# Side-chain replacements in a nanobody against Cas2

The target is the CRISPR-associated endoribonuclease Cas2 from Methanothermobacter thermautotrophicus.

Target sequence: MVVTVYLLIVYDVGVERVNRVKSYLRTELHWVQNSVFEGEVTESQFRRIETNLERIIDRERDSVIIYSFRSERAMNRNVLGLEKSPLDVIL

Starting nanobody, numbered sequentially along the chain: EVQLVESGGRLVRTGGSLRLSCAASGYTANTILSGWFRQAPGKEREVVAAIFGGGGGTWYADSVKGRFTISRDNAKNTVYLQMNSLKPEDTAVYYCARLVVTRNSSGRLQVYDYWGQGTQVTVSS

Predicted structure:
């Protein structure tokens, strides 16, 4: 059985790059609302998504928050680019 | 402003069942995740179950799969956790939480979490 990861991705990306991020994520995940995608993926698909997002975004200006849910107690939060959430947010 | 209130936690025997409720007040239209977390004494808080805002996908920790079910009632703005086949290891304070996405006046996207106060579940042998 292939181990999967459930992803929830929230992004804040500059106007010149935002359509490329959206167009890419629509090929991998389900659109939830503006700047939010979700879905179940494999670990290799997850690595590909991270790599491709890193190639599109400007790490000095953009923010992509990735929540990943794995089997054991493992909700993980990772940010590509700038951390822009308030410090008191736990999730 | 969003407020979450859990209810339903109590003492039950091993093998018993319990339903937790998490009622939300305030504007929650942009909720992208609702979840149940638990914290036992001396342990870190762990995610138990989640339900996502898009297609209504769910996720469960391995320790509760097949025993716990998360669901929501959008008309009541309430998220539930049905807990069956309870074990002493399920003893914890259970918290509900939501992730909400907003935009500020500058158009910048912001993610906020909201938490309930917690409800104690105790499972006796």
């Amino acid at each position: 059985m292939v181990v999967t990861v459930y992803l929830l991705i929230v992004y804040d990306v500059g106007v010149e790059r935002v359509n490329r991020v959206k167009s890419y994520l629509r090929t991998e995940l389900h659109w939830v609302q503006n700047s939010v995608f979700e879905g179940e993926v494999t670990e290799s698909q997850f690595r590909r998504i991270e790599t491709n997002l890193e190639r599109i975004i400007d790490r000095e200006r953009d923010s992509v928050i990735i929540y990943s849910f794995r089997s054991e107690r493992a909700m993980n939060r990772n940010v590509l680019g700038l951390e822009k959430s308030p410090l008191d947010v736990i999730l | 402003e969003v407020q979450l209130v859990e209810s339903g936690g109590r003492l039950v025997r091993t093998g018993g069942s319990l339903r937790l409720s998490c009622a939300a007040s305030g504007y929650t239209a942009n909720t992208i995740l609702s979840g149940w977390f638990r914290q036992a004494p001396g342990k870190e808080r762990e995610v138990v179950a989640a339900i996502f805002g898009g297609g209504g996908g769910t996720w469960y920790a391995d320790s509760v799969k097949g025993r716990f079910t998360i669901s929501r009632d959008n008309a009541k703005n309430t998220v539930y956790l049905q807990m069956n086949s309870l074990k002493p290891e399920d003893t914890a304070v259970y918290y509900c939480a939501r992730l909400v996405v907003t935009r500020n006046s500058s158009g910048r996207l912001q993610v906020y979490d909201y938490w309930g106060q917690g409800t104690q579940v105790t499972v006796s042998s």

All structures and binding changes here are computed predictions, unconfirmed by measurement.

## 1. p.Trp59Leu, p.Leu109Lys, p.Asp113Trp

In the starting baseline, CDR2 Trp59 rests on target Phe69 and Arg70. CDR3 Leu109 meets target Val10 and Asp12, while CDR3 Asp113 hydrogen-bonds to the target backbone at Ile90 and Leu91. Binding-wise, the variant is predicted to be essentially unchanged, so the baseline stays.

Leu59 keeps only target Phe69, and Lys109 bonds to the backbone of target Asn34. Trp113 gives up the backbone bonds but engages target Tyr67, Met75, Asp88 and Val89. Gains may offset losses.

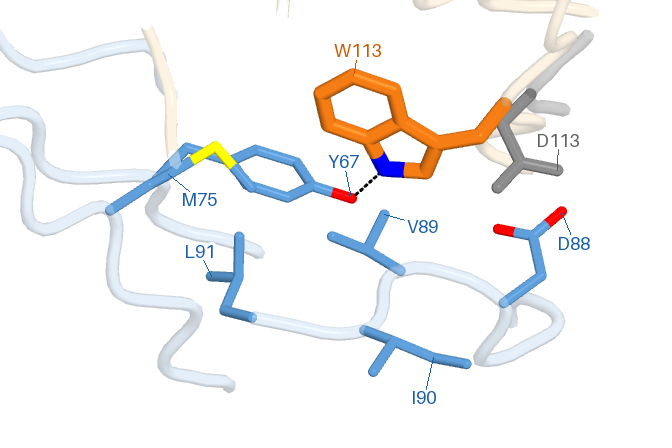
The p.Asp113Trp site, old side chain gray and new orange, with target Tyr67, Met75 and Asp88 through Leu91 in blue. Here and below, any dashes link polar atoms that lie close in one sampled model; only those that persist from model to model count as bonds in the text.

## 2. p.Leu33Val, p.Gly53Asp, p.Asp113Val

CDR1 Leu33 contacts target Leu8 and Phe69, CDR2 Gly53 grazes target Val32 and Glu38, and binder Asp113 holds the target's C-terminal backbone. Against the baseline, this variant is predicted to lose heavily on binding.

Val33 scarcely reaches target Leu8, and Val113 touches target Ile90 without hydrogen bonds. Asp53 brings a negative charge near target Glu38. Lost packing and repulsion may both contribute.

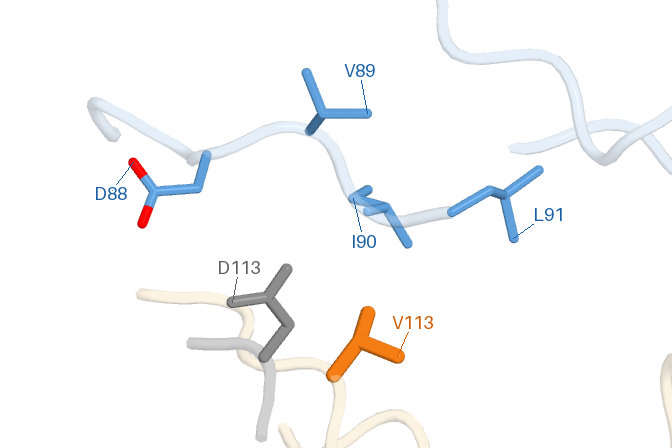
The p.Asp113Val site with target Asp88, Val89, Ile90 and Leu91.

## 3. p.Ile32Tyr, p.Leu109Gln, p.Val111Tyr

CDR1 Ile32 lies against target Leu8 and Val36, while CDR3 Leu109 and Val111 share target Val10. The three replacements — predicted call: far worse.

The variant cannot be placed reliably on the target, so its contacts offer no explanation. Bulkier or more polar side chains may fit poorly on this aliphatic strand surface.

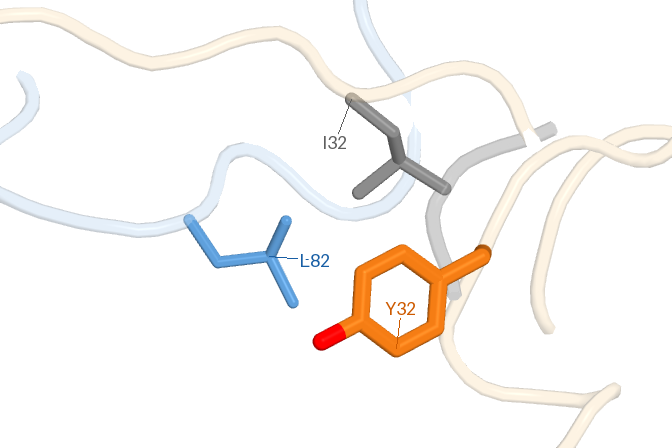
The p.Ile32Tyr site with target Leu82, the old binder overlaid on the new pose.

## 4. p.Ala50Gln

CDR2 Ala50 only brushes target Phe69. This replacement strongly disfavors predicted binding to the target.

Gln50 now presses on target Phe69, while binder Phe52 loses target Leu8 and binder Leu99 loses target Leu91. The longer, polar side chain probably crowds a hydrophobic spot and disturbs the surrounding fit.

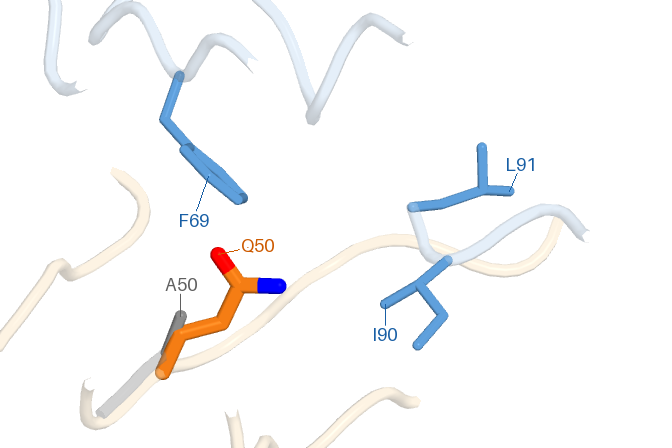
The p.Ala50Gln site with target Phe69, Ile90 and Leu91.

## 5. p.Phe52His, p.Gly53Arg

CDR2 Phe52 spans target Tyr6, Leu8, Glu38 and Phe69, and its neighbor Gly53 makes only glancing contact. With these replacements, predicted binding goes down.

His52 hydrogen-bonds to target Glu38, Arg53 does so to target Gln33, and the pose shifts. The new polar bonds apparently do not repay the loss of the phenyl ring's hydrophobic contacts.

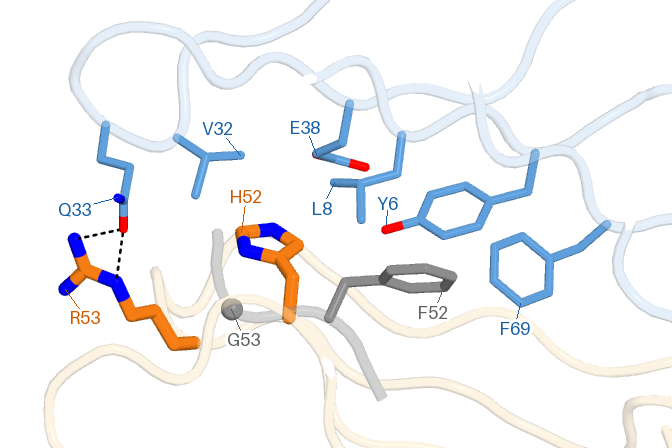
The p.Phe52His and p.Gly53Arg sites with target Tyr6, Leu8, Val32, Gln33, Glu38 and Phe69.

## 6. p.Ile32Tyr, p.Ser106Arg, p.Asp113Met

Binder Ile32 touches target Leu8 and Val36, CDR3 Ser106 has no lasting partner, and binder Asp113 bonds to the target's tail. Binding-wise, the variant is predicted to be severely impaired.

Tyr32 leaves target Leu8 and bonds to target Gln33. Arg106 remains unengaged, and Met113 pairs its backbone with that of target Leu87. Binder Phe52 also loses target Leu8 and Glu38, suggesting a poorer fit across the strands.

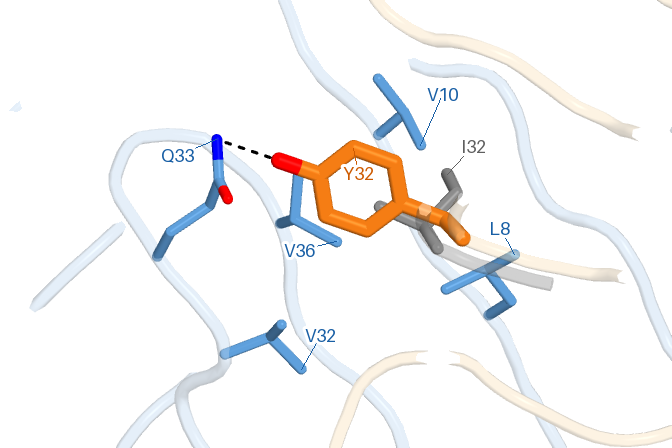
The p.Ile32Tyr site with target Leu8, Val10, Val32, Gln33 and Val36.

## 7. p.Gly53Val, p.Gly55Ser, p.Gly57Asn

These CDR2 glycines all skim target Glu38, with Gly53 also near target Val32 and Gly57 near target Tyr6. Against the baseline, the variant likely wins on computed binding. It becomes the new baseline.

Ser55 hydrogen-bonds to target Glu38 and Asn57 to target Tyr6, while Val53 has no persistent contact. The bonds may help, as may a stiffer loop with fewer glycines, but no replacement is isolated here.

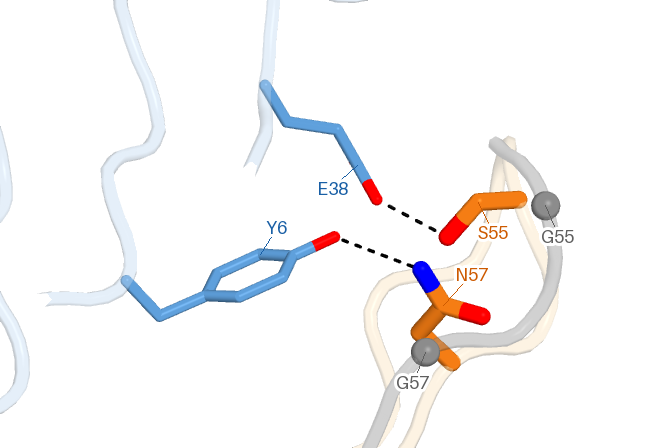
The p.Gly55Ser and p.Gly57Asn sites with target Tyr6 and Glu38.

## 8. p.Ile32Arg, p.Leu109Val

Binder Ile32 sits on target Leu8, and binder Leu109 meets target Asp12 through packing and a backbone hydrogen bond. Together, the replacements disfavor modelled binding.

Arg32 turns to bond with target Gln33. Val109 still touches target Asp12 but loses the bond, and binder Val111 loses target Val10 and Ile65. Thinner hydrophobic coverage of the strands is a plausible cause.

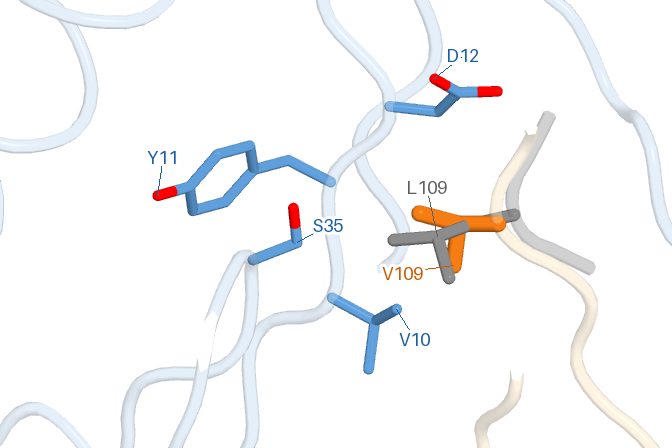
The p.Leu109Val site with target Val10, Tyr11, Asp12 and Ser35.

## 9. p.Phe52Met, p.Trp59Arg

Binder Phe52 and Trp59 share target Tyr6 and Phe69. The former also reaches target Leu8 and Glu38, the latter target Arg70 and Ser71. What happens to predicted binding is that it falls sharply.

Met52 loses target Leu8 and Phe69. Arg59 bonds to the backbone of target Phe69 but releases target Arg70 and Ser71, and the binder moves. The paired aromatic rings may help set its orientation.

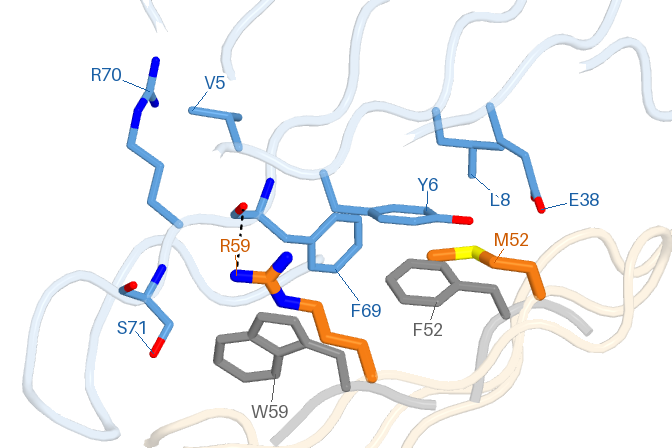
The p.Trp59Arg and p.Phe52Met sites with target Tyr6, Leu8, Glu38 and Phe69 through Ser71.

## 10. p.Asn30Gly

CDR1 Asn30 has no stable contact with the target. p.Asn30Gly — predicted call: better. It is carried into the baseline.

Gly30 has no stable contact either. Elsewhere, binder Asn57 gains a bond to target Glu38 and binder Ala61 meets target Ser71, while binder Asp113 releases target Leu91. The effect seems indirect, perhaps through backbone angles that glycine permits.

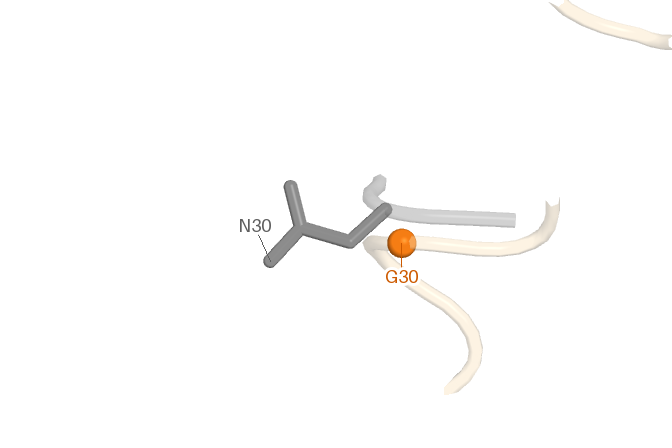
The p.Asn30Gly site, with no target residue near enough to draw.

## 11. p.Ser55Gly

Binder Ser55 hydrogen-bonds to target Glu38. Binding-wise, the p.Ser55Gly variant is predicted to be about unchanged, and the baseline keeps serine.

Gly55 loses the bond, while binder Asp62 gains a backbone bond to target Glu72. The serine's bond appears dispensable, so the gain in variant 7 may owe more to binder Val53 or Asn57.

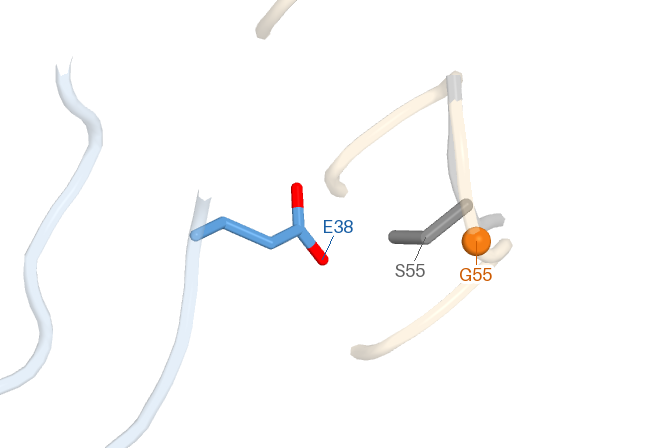
The p.Ser55Gly site with target Glu38.

## 12. p.Phe52Tyr, p.Gln110Trp, p.Val111Gln

Binder Phe52 covers the patch around target Leu8 and Phe69. CDR3 Gln110 touches target Pro86, and binder Val111 nestles against target Val10, Ile65 and Tyr67. Against the baseline, the variant is expected to lose on binding by a wide margin.

No dependable binding geometry emerges, leaving the cause uncertain. Burying a hydroxyl at binder position 52 or an amide at 111 could be costly.

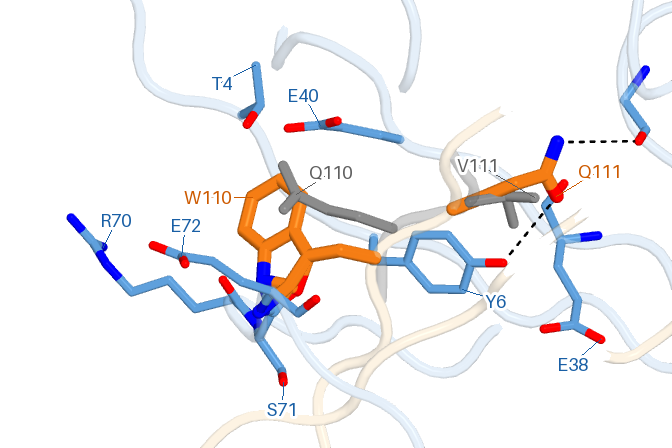
The p.Gln110Trp and p.Val111Gln sites, the old binder overlaid on the new pose, with target residues including Tyr6, Glu38 and Arg70 through Glu72.

## 13. p.Ser34Ile, p.Val101Leu

CDR1 Ser34 lacks a consistent target partner, and CDR3 Val101 rests on target Val10. This pair of replacements favors predicted binding, and both enter the baseline.

Ile34 likewise lacks a partner, and Leu101 only skims target Val10, Gln33 and Val36. The contacts do not explain the gain, though better packing within the binder's loops is possible.

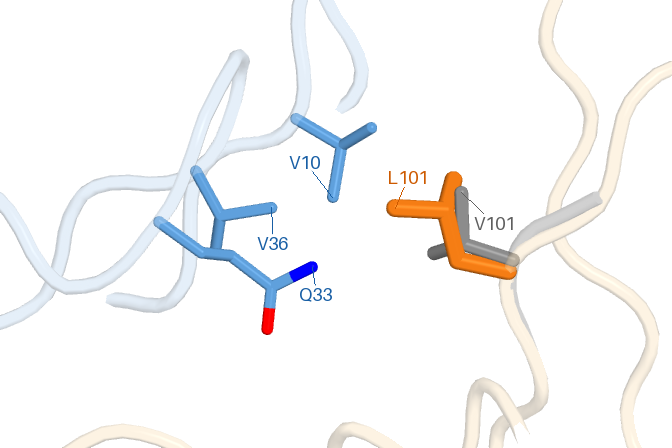
The p.Val101Leu site with target Val10, Gln33 and Val36.

## 14. p.Ser55Met

Binder Ser55 still bonds to target Glu38. With p.Ser55Met, computed binding goes down.

Met55 lies against target His30 and Glu38 without that bond, and binder Leu33 loses target Leu8. Since glycine is tolerated here, added bulk is a likelier cause than the missing hydroxyl.

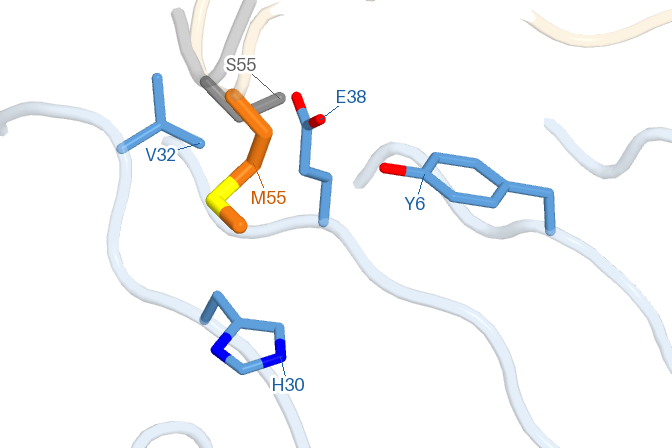
The p.Ser55Met site with target Tyr6, His30, Val32 and Glu38.

## What the predictions favor

The best design is variant 13, predicted to bind far better than the start, with a confidently modelled interface. It carries p.Asn30Gly, p.Ser34Ile, p.Gly53Val, p.Gly55Ser, p.Gly57Asn and p.Val101Leu.

Final sequence: EVQLVESGGRLVRTGGSLRLSCAASGYTAGTILIGWFRQAPGKEREVVAAIFVGSGNTWYADSVKGRFTISRDNAKNTVYLQMNSLKPEDTAVYYCARLVLTRNSSGRLQVYDYWGQGTQVTVSS

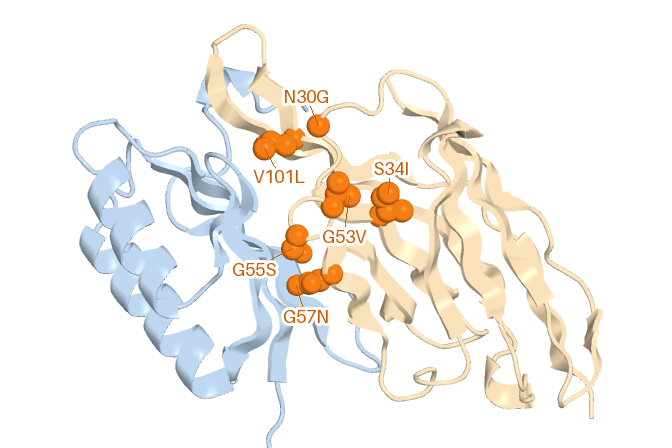
The final complex, target pale blue and binder pale orange, with side chains that differ from the start as orange spheres.

The predictions favor hydrophobic coverage of the target's strands. Aromatic binder Phe52 and Trp59 cover target Tyr6 and Phe69, and aliphatic binder Ile32 and Leu33 cover target Leu8. In CDR3, Leu99 meets target Tyr67 and Met75, Leu109 meets target Asp12, and Val111 meets target Val10, Ile65 and Tyr67.

Compact polar residues supply hydrogen bonds: binder Asn57 to target Tyr6, and framework Asp62 and Ser63 to target Ser71 and Glu72. The predictions also favor glycine at binder position 30 and the Ile34 and Leu101 pair, despite little direct contact.

The clearest things to avoid are long side chains at binder positions 50 and 55, where glutamine and methionine each lower predicted binding alone. Combined replacements argue, less directly, against tyrosine or arginine at 32, replacing Phe52 or Val111, and charge at 53. Aspartate at 113 is a reasonable default, although a variant with tryptophan there ties. Overall, the predictions do not favor trading hydrophobic fit on the strands for an extra hydrogen bond.